User: A glutamine sits where a loop turns into a helix on the bacterial ribonuclease VapC, amid the site this antibody Fv is designed to cover. How should I read substitutions around it?

Target: MVILDTNVLSELMRPVPEQVVAAWADSQPRRSLYTATIVQAEILAGVATLPKGQRRQLLEQRVRAIFDEVLSDRVLPISEGAAKCYAQIYAVRRDLGRPISMPDGFIAAVAMEHGATIATRDTGGFEGLGLQLINPWRA

Starting Fv: VH: QVQLVQSGAEVKKPGSSVKVSCKASGYTLTLSPISWVRQAPGQGLEWIGGIVPLAGTANYNAKFQGRVTITVDKSTTTAYMELSSLRSEDTAVYFCARVYFDESGSFKFVWGQGTTVTVSS VL: DIQMTQSPSSLSASVGDRVTITCKASQSVSIWLAWYQQKPGKAPKFLIYAADILASGVPDRFSGSGSGTDFTLTISSLQPEDFATYFCQQSDSDTYTFGQGTKLEIK

Predicted structure:
């Protein structure tokens, strides 16, 4: 189980994504690819703030393709279990002097709850939590 | 291993169009872009554009915008690049290319064999 | 589009020489720079990605370095099969761009 961070999904939704990131994603079993509802919310909010026009329509098409065909309903919610994991994550990162943002904290919490790897461009943003991390840009 | 097999050489008149095919073996549904690159005689490499097969959307170098159309047929695993309003400056070898991540955990950069397009008056 | 400028445009060297080729971007491309080798009549061969990662099967006499706008390809001890044209390419933007190429010739 690999949870795709916002920066990974945003890359895959570019008109022409970075080739190595896209190739890494293609190599993964499709059933292993997940994201979290907080990531989906960030992506949909980004689309909703674009002016109406061709650029927005093309992005909407790419977003639909990714969520329907790559993720295929594998979008994990913030559960009560994730909320408990978040409290632990918050405390650990605060104690390290490296506070984690709420969105990243919930991504980490969902990953911790499910024993999942996080795919992210920013592995430093998730350090110190005992999570498995992969950076597709340097895979 | 993954191969990209391109259509054969073409000789075209100025003002006409050319459509080059690039058949991929091994992958039918991809997030990985298929890029089109050309090289005029004695010149460097020039990126024309690319398409992400899954989304069916293409992006182009601004130099070619309005003259180029890149498409993919997922059922045949074939990409196409069509260049219209041909000029003598469009004489080049045209390549398709993509990257895949193989079972050994390595990135493989695959180029088609190239398609020579000659535009002569 | 991001302009990529290679230096030198050509050079002559002998087997065993250390060779350095530079690539400059008109704006930062972070580390998203690749290097390719091309021999006459052949498709380009992938050498390096992410500025400094060797592609599979590439000899370790090749190395890459740099970030931002300034990048370097180094061949530590030139071999007969290394005489070719070398291209850099950025992939940071929505449009890829190549440098103009550096032709490496036998002296």
């Amino acid at each position: 189980m690999v949870i795709l961070d916002t920066n990974v999904l945003s890359e895959l939704m570019r008109p022409v994504p970075e080739q190595v990131v896209a190739a890494w994603a293609d190599s993964q079993p499709r059933r292993s690819l997940y994201t979290a509802t907080i990531v989906q919310a960030e992506i949909l909010a980004g689309v909703a703030t674009l002016p109406k026009g061709q650029r927005r329509q093309l992005l909407e098409q790419r977003v639909r393709a990714i969520f329907d065909e790559v993720l295929s309903d594998r979008v994990l919610p913030i559960s009560e279990g994730a909320a408990k994991c978040y409290a632990q994550i918050y405390a650990v990162r605060r104690d390290l002097g490296r506070p984690i943002s709420m969105p990243d904290g919930f991504i980490a919490a969902v990953a911790m709850e499910h024993g999942a790897t996080i795919a992210t461009r920013d592995t430093g943003g998730f350090e110190g939590l005992g999570l498995q991390l992969i950076n597709p840009w340097r895979a | 291993q993954v191969q990209l097999v391109q259509s054969g050489a073409e000789v075209k008149k100025p003002g006409s169009s050319v459509k080059v095919s690039c058949k991929a073996s091994g992958y039918t549904l991809t997030l990985s872009p298929i890029s089109w690159v050309r090289q005029a005689p004695g010149q460097g490499l020039e990126w024309i554009g690319g398409i992400v097969p899954l989304a069916g959307t293409a992006n182009y170098n601004a130099k070619f915008q309005g003259r180029v159309t890149i498409t993919v047929d997922k059922s045949t695993t074939t990409a196409y690049m069509e260049l219209s309003s041909l000029r003598s400056e469009d004489t080049a070898v045209y390549f398709c290319a993509r990257v895949y991540f193989d079972e050994s955990g390595s990135f493989k950069f695959v180029w088609g064999q190239g398609t020579t397009v000659t535009v002569s008056s | 589009d991001i302009q990529m400028t290679q230096s030198p445009s050509s050079l002559s060297a002998s087997v065993g020489d250390r060779v350095t080729i530079t690539c400059k971007a008109s704006q930062s491309v972070s580390i998203w720079l690749a290097w390719y080798q091309q021999k006459p009549g052949k498709a380009p061969k992938f050498l390096i990605y992410a500025a400094d990662i060797l592609a599979s099967g590439v000899p370790d006499r090749f190395s890459g370095s740099g970030s931002g706008t300034d990048f370097t390809l180094t061949i530590s001890s030139l071999q007969p099969e290394d005489f070719a044209t070398y291209f850099c390419q950025q992939s940071d933007s929505d449009t890829y761009t190549f440098g103009q190429g550096t032709k490496l010739e036998i002296k």

Expert: Structures and binding changes alike come from a computer model that judges predicted interfaces, not from measurement. Each round is compared with the template, the best design so far. Binder residues carry VH or VL, target residues have no prefix, and numbering is sequential along each chain.

User: What does VH A55→Y do?

Expert: This CDR-H2 alanine rests against R62, its backbone hydrogen-bonded to Q61. The modelled interaction gets stronger, and the variant becomes the template. Tyrosine lies across R62, A65 and I66 and hydrogen-bonds to the L12 backbone. Its ring probably covers helix surface that alanine cannot reach.

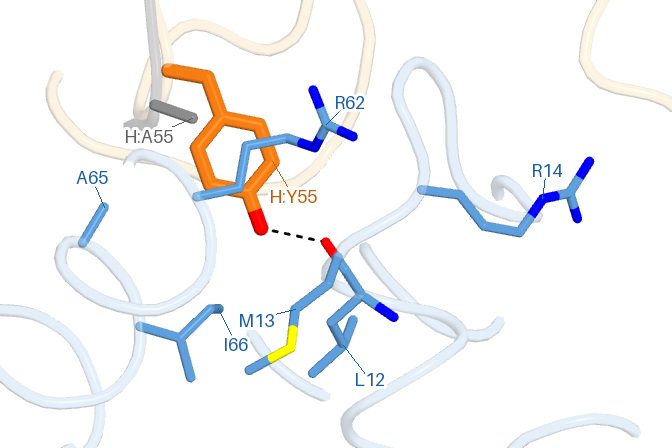
VH A55→Y near L12, R62, A65 and I66, with the old side chain gray, the new one orange and target residues blue. These views use one predicted model apiece and draw its polar contacts as dashes; the text goes by what most predictions agree on, which may be fewer bonds.

User: What about VH L54→W + VH Y100→K?

Expert: The leucine contacts A65 and E69, while the CDR-H3 tyrosine grazes A23. Together these weaken the modelled interaction, so the template stays. Tryptophan meets R30, E69 and V70, hydrogen-bonding to E69, and lysine still only brushes A23. VH Y55 loses I66, so the bulky indole may disturb its neighbour, though either substitution could be responsible.

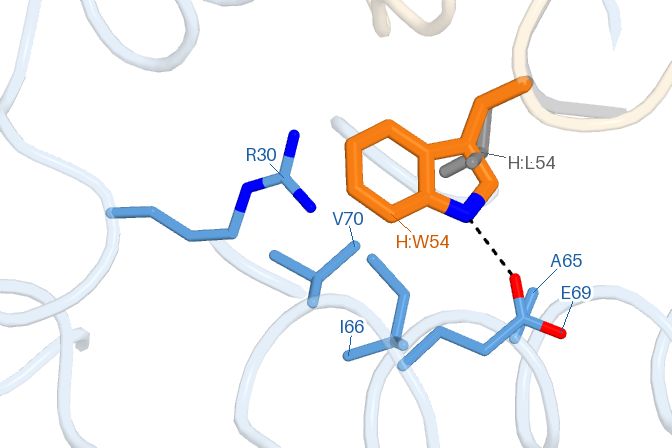
VH L54→W beside R30, A65, E69 and V70.

User: And VL D92→F?

Expert: The CDR-L3 aspartate hydrogen-bonds to R14 through its backbone. Here the modelled interaction strengthens, and the substitution is kept. Phenylalanine only skims R14 and E18, which explains little. Elsewhere some contacts lapse, while VH F101 and VL W32 gain V20 and VH F107 gains Q19. Removing a negative charge near E18 may help.

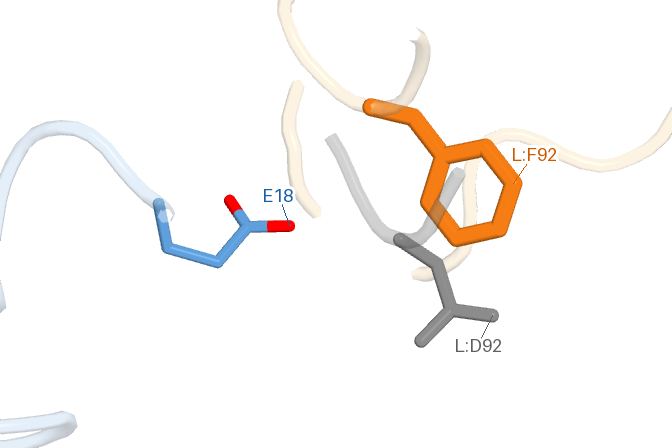
VL D92→F next to E18.

User: How does VH V99→E + VL W32→K fare?

Expert: The CDR-H3 valine touches Q19, the glutamine you mention, and the CDR-L1 tryptophan lies against E18, V20 and W137. The modelled interaction gets much weaker, and both substitutions are dropped. Glutamate hydrogen-bonds to Q19, while lysine forms a salt bridge with E18 but sits near the positive R14 and R121. Repulsion, lost aromatic packing or a partly buried glutamate could outweigh the new bonds.

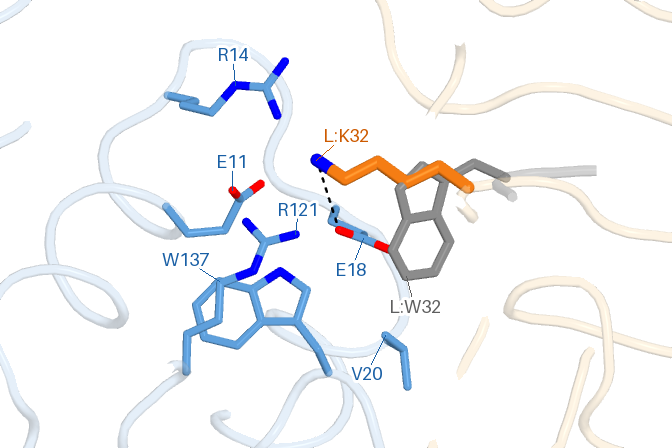
VL W32→K among R14, E18, V20, R121 and W137.

User: What about VH V99→G + VL W32→Y?

Expert: Again the valine starts on Q19, and the tryptophan on E18, V20 and W137. This pair gives a stronger modelled interaction and joins the template. The glycine backbone hydrogen-bonds to Q19. Tyrosine keeps a ring against E18 and W137 and hydrogen-bonds to E11, R121 and W137. Glycine may make room for Q19 while the hydroxyl suits a polar patch, but their contributions cannot be separated.

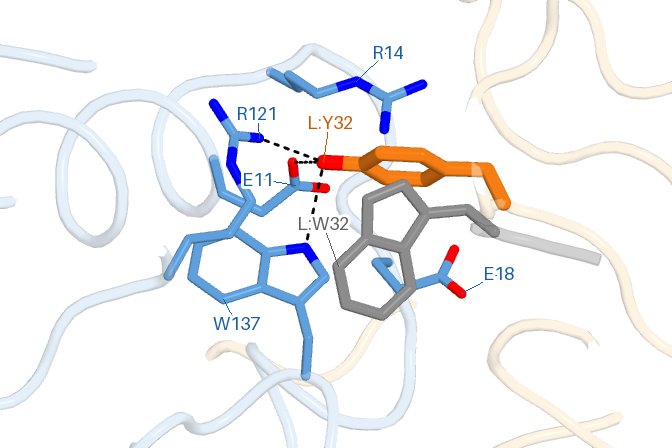
VL W32→Y among E11, E18, R121 and W137, with the old binder laid onto the new pose.

User: And VH Y55→V + VH G99→L?

Expert: The tyrosine links the L12 backbone with R62, A65 and I66, and the glycine bonds to Q19. The modelled interaction weakens sharply, leaving the template as it is. Valine keeps R62 and A65 and makes a backbone bond to Q61, but loses L12 and I66. Leucine touches Q19, V20 and A23, yet the backbone bonds to Q19 from this position and VH P33 vanish. Lost reach and crowding around Q19 are both plausible causes.

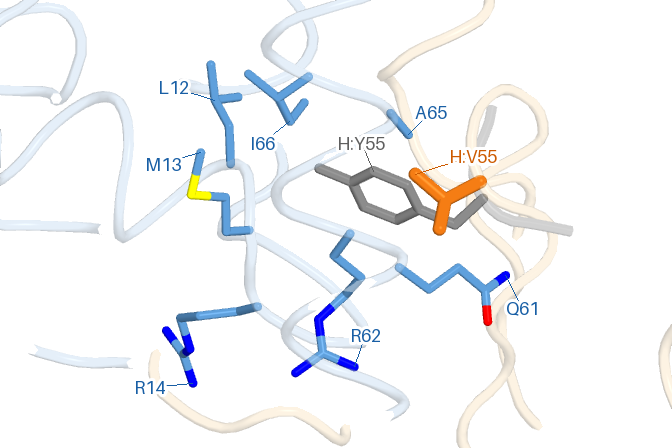
VH Y55→V near L12, Q61, R62, A65 and I66.

User: What happens with VH T30→K?

Expert: This CDR-H1 threonine hydrogen-bonds to D26. The modelled interaction is about the same, so threonine stays. Lysine bonds to D26 through its backbone and forms no salt bridge, which suggests its charge goes unused.

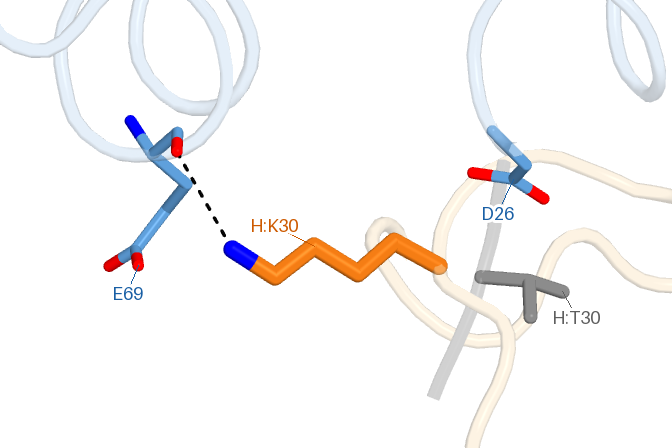
VH T30→K with D26 and E69.

User: And VH S32→K + VH Y55→K?

Expert: The serine hydrogen-bonds to D26 through both backbone and side chain, and the tyrosine spans L12, R62, A65 and I66. The modelled interaction comes out far weaker, and the pair is set aside. The model cannot place this complex reliably, so the new contacts are unknown. Long, charged side chains may fit poorly at either position, especially near R62.

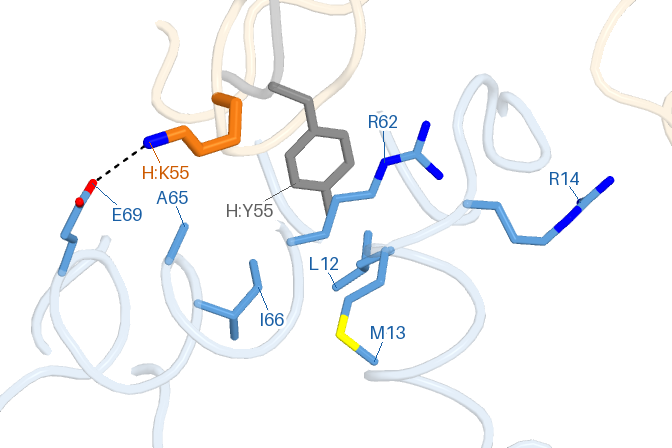
VH Y55→K with L12, R62, A65, I66 and E69.

User: What does VH Y27→R do?

Expert: This CDR-H1 tyrosine has no consistent contact with the target. The modelled interaction hardly moves, and the template stands. Arginine finds no lasting partner either, so the position probably lies outside the working interface.

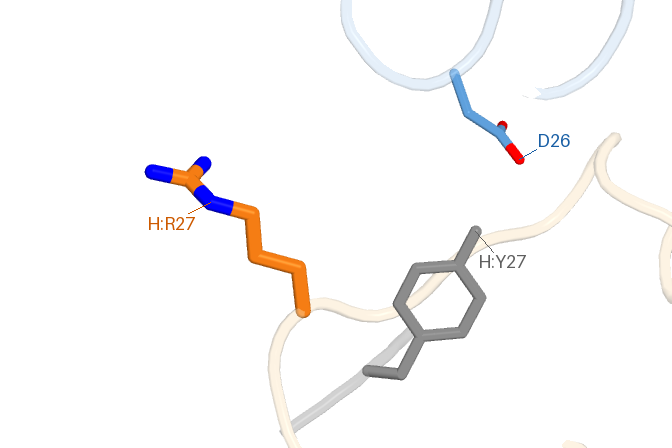
VH Y27→R shown with D26.

User: How about VH F107→L + VL Y96→R?

Expert: The CDR-H3 phenylalanine covers Q19, V20 and A23. The CDR-L3 tyrosine rests on V16 and hydrogen-bonds to the V16 and P17 backbone. The modelled interaction stays roughly level, and neither substitution is kept. Leucine retains only V20, while arginine reproduces the tyrosine's contacts despite the nearby positive R14. That backbone seems to accept either donor, although opposing effects could be cancelling.

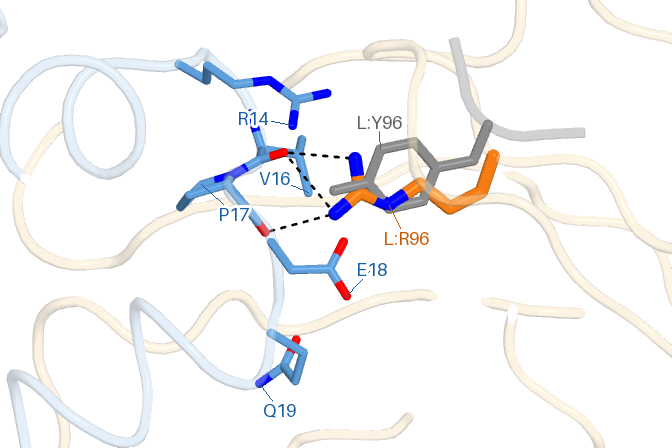
VL Y96→R beside R14, V16 and P17.

User: And VH Y55→G + VH F109→I?

Expert: The tyrosine bonds to L12 and covers R62, A65 and I66, while the phenylalanine touches Q19. A weaker modelled interaction results, so the template holds. Isoleucine still meets Q19, but glycine scarcely reaches R62 and A65. The missing tyrosine is the likelier cause, though this round does not isolate it.

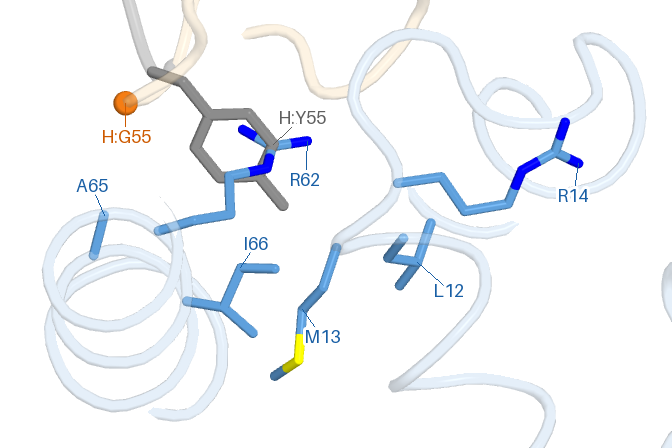
VH Y55→G near L12, R62, A65 and I66.

User: What about VH Y100→R?

Expert: The tyrosine makes only glancing contact with A23. The modelled interaction is essentially unchanged, as is the template. Arginine just brushes A23 too, so this side chain probably matters little. That hints that the tryptophan is the costlier part of VH L54→W + VH Y100→K.

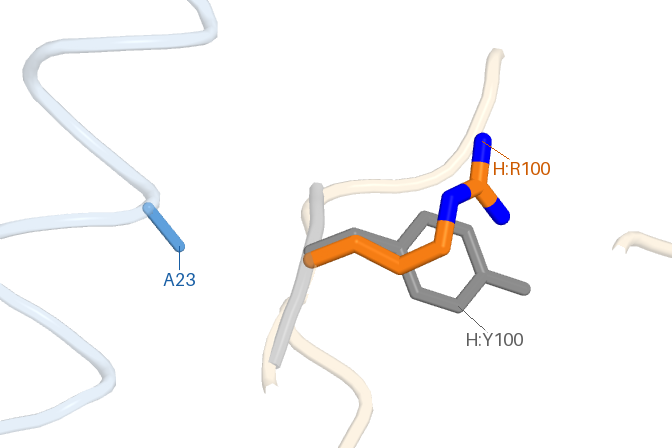
VH Y100→R next to A23.

User: How does VH L31→E fare?

Expert: This CDR-H1 leucine nestles against A25, D26 and V70, with a backbone hydrogen bond to D26. The modelled interaction becomes much weaker, so leucine stays. Glutamate keeps only the backbone bond, while VH S32 loses its own backbone bond to D26 and VH L54 loses A65. An acid beside D26 is probably a poor replacement for nonpolar packing between helices.

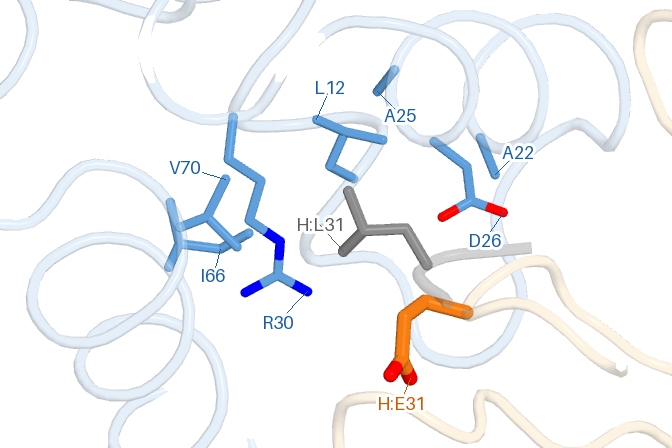
VH L31→E among A25, D26, I66 and V70.

User: And VL F92→Y?

Expert: In the current template, the phenylalanine's backbone hydrogen-bonds to R14. The modelled interaction is much the same, and phenylalanine remains. Tyrosine makes the same bond, and its hydroxyl apparently adds nothing.

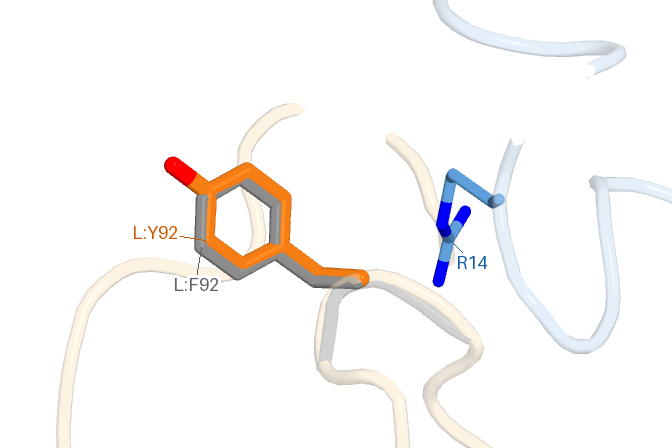
VL F92→Y beside R14.

User: What happens with VH L29→D?

Expert: The leucine has no stable target contact. There is little change in the modelled interaction and none to the template. Aspartate touches D26, bringing like charges together, and VH T30 loses its bond there. The added contact may offset those costs, or this edge of the site may simply be tolerant.

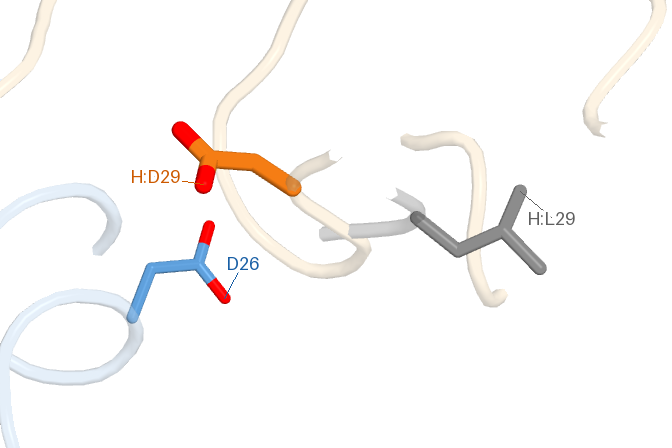
VH L29→D next to D26.

User: What about VH R98→H?

Expert: This arginine at the base of CDR-H3 only grazes Q19. The modelled interaction holds about steady, so arginine stays. Histidine is equally marginal. VH S35 gains a hydrogen bond to Q19, while VH S32 trades its side-chain bond to D26 for contact with A23, shifts that may balance.

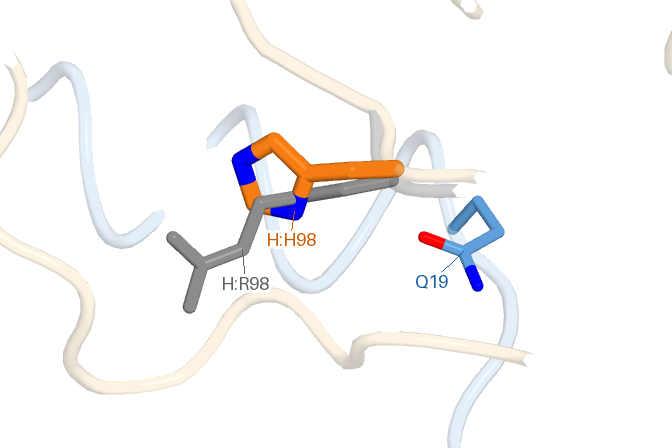
VH R98→H near Q19.

User: And VH R98→Y?

Expert: The starting point is the same faint contact with Q19. The modelled interaction is neither clearly stronger nor weaker, and the template is retained. Tyrosine skims D26 instead, and hydrogen bonds from VH S32 to D26 and VH P33 to Q19 drop out. None of the side chains tried here seems to contribute much directly.

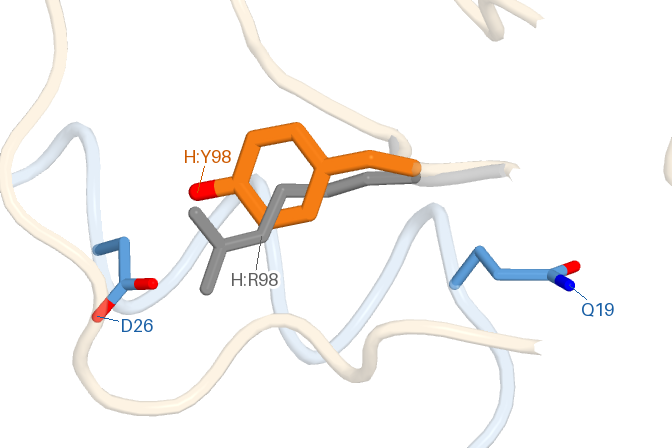
VH R98→Y with Q19 and D26.

User: Which design comes out best overall?

Expert: It carries VH A55→Y + VH V99→G + VL W32→Y + VL D92→F. Its modelled interaction is far stronger than the starting Fv's, and its interface is predicted with confidence.

Best Fv: VH: QVQLVQSGAEVKKPGSSVKVSCKASGYTLTLSPISWVRQAPGQGLEWIGGIVPLYGTANYNAKFQGRVTITVDKSTTTAYMELSSLRSEDTAVYFCARGYFDESGSFKFVWGQGTTVTVSS VL: DIQMTQSPSSLSASVGDRVTITCKASQSVSIYLAWYQQKPGKAPKFLIYAADILASGVPDRFSGSGSGTDFTLTISSLQPEDFATYFCQQSFSDTYTFGQGTKLEIK

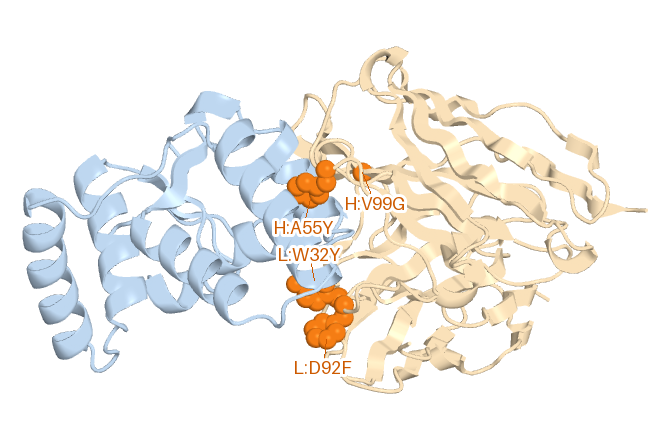
The whole final complex, with the target pale blue, the binder pale orange and side chains that differ from the start as orange spheres.

User: So what does this target want from a binder?

Expert: The predictions favor packing against its helices. The clearest cases are tyrosine at VH 55, covering R62, A65 and I66 while bonding to the L12 backbone, and nonpolar leucine at VH 31, against A25, D26 and V70. At VL 92 they prefer an uncharged aromatic to aspartate. They also favor, as a pair, glycine at VH 99 beside Q19 and tyrosine at VL 32 among E11, R121 and W137.

Around these, VH S32 bonds to D26, VH F101 covers the helix face from V20 to S27, and VL Y96 donates to the loop backbone. VL D94 and VL D52 form salt bridges with R14 and R138, respectively. No round tests these residues singly. Substitutions at VH 27, 29, 30, 98 and 100 make little predicted difference on their own.

The predictions argue against an acid at VH 31. On the less certain evidence of paired substitutions, they also discourage small side chains or lysine at VH 55, glutamate or leucine at VH 99, tryptophan at VH 54, and lysine at VH 32 or VL 32.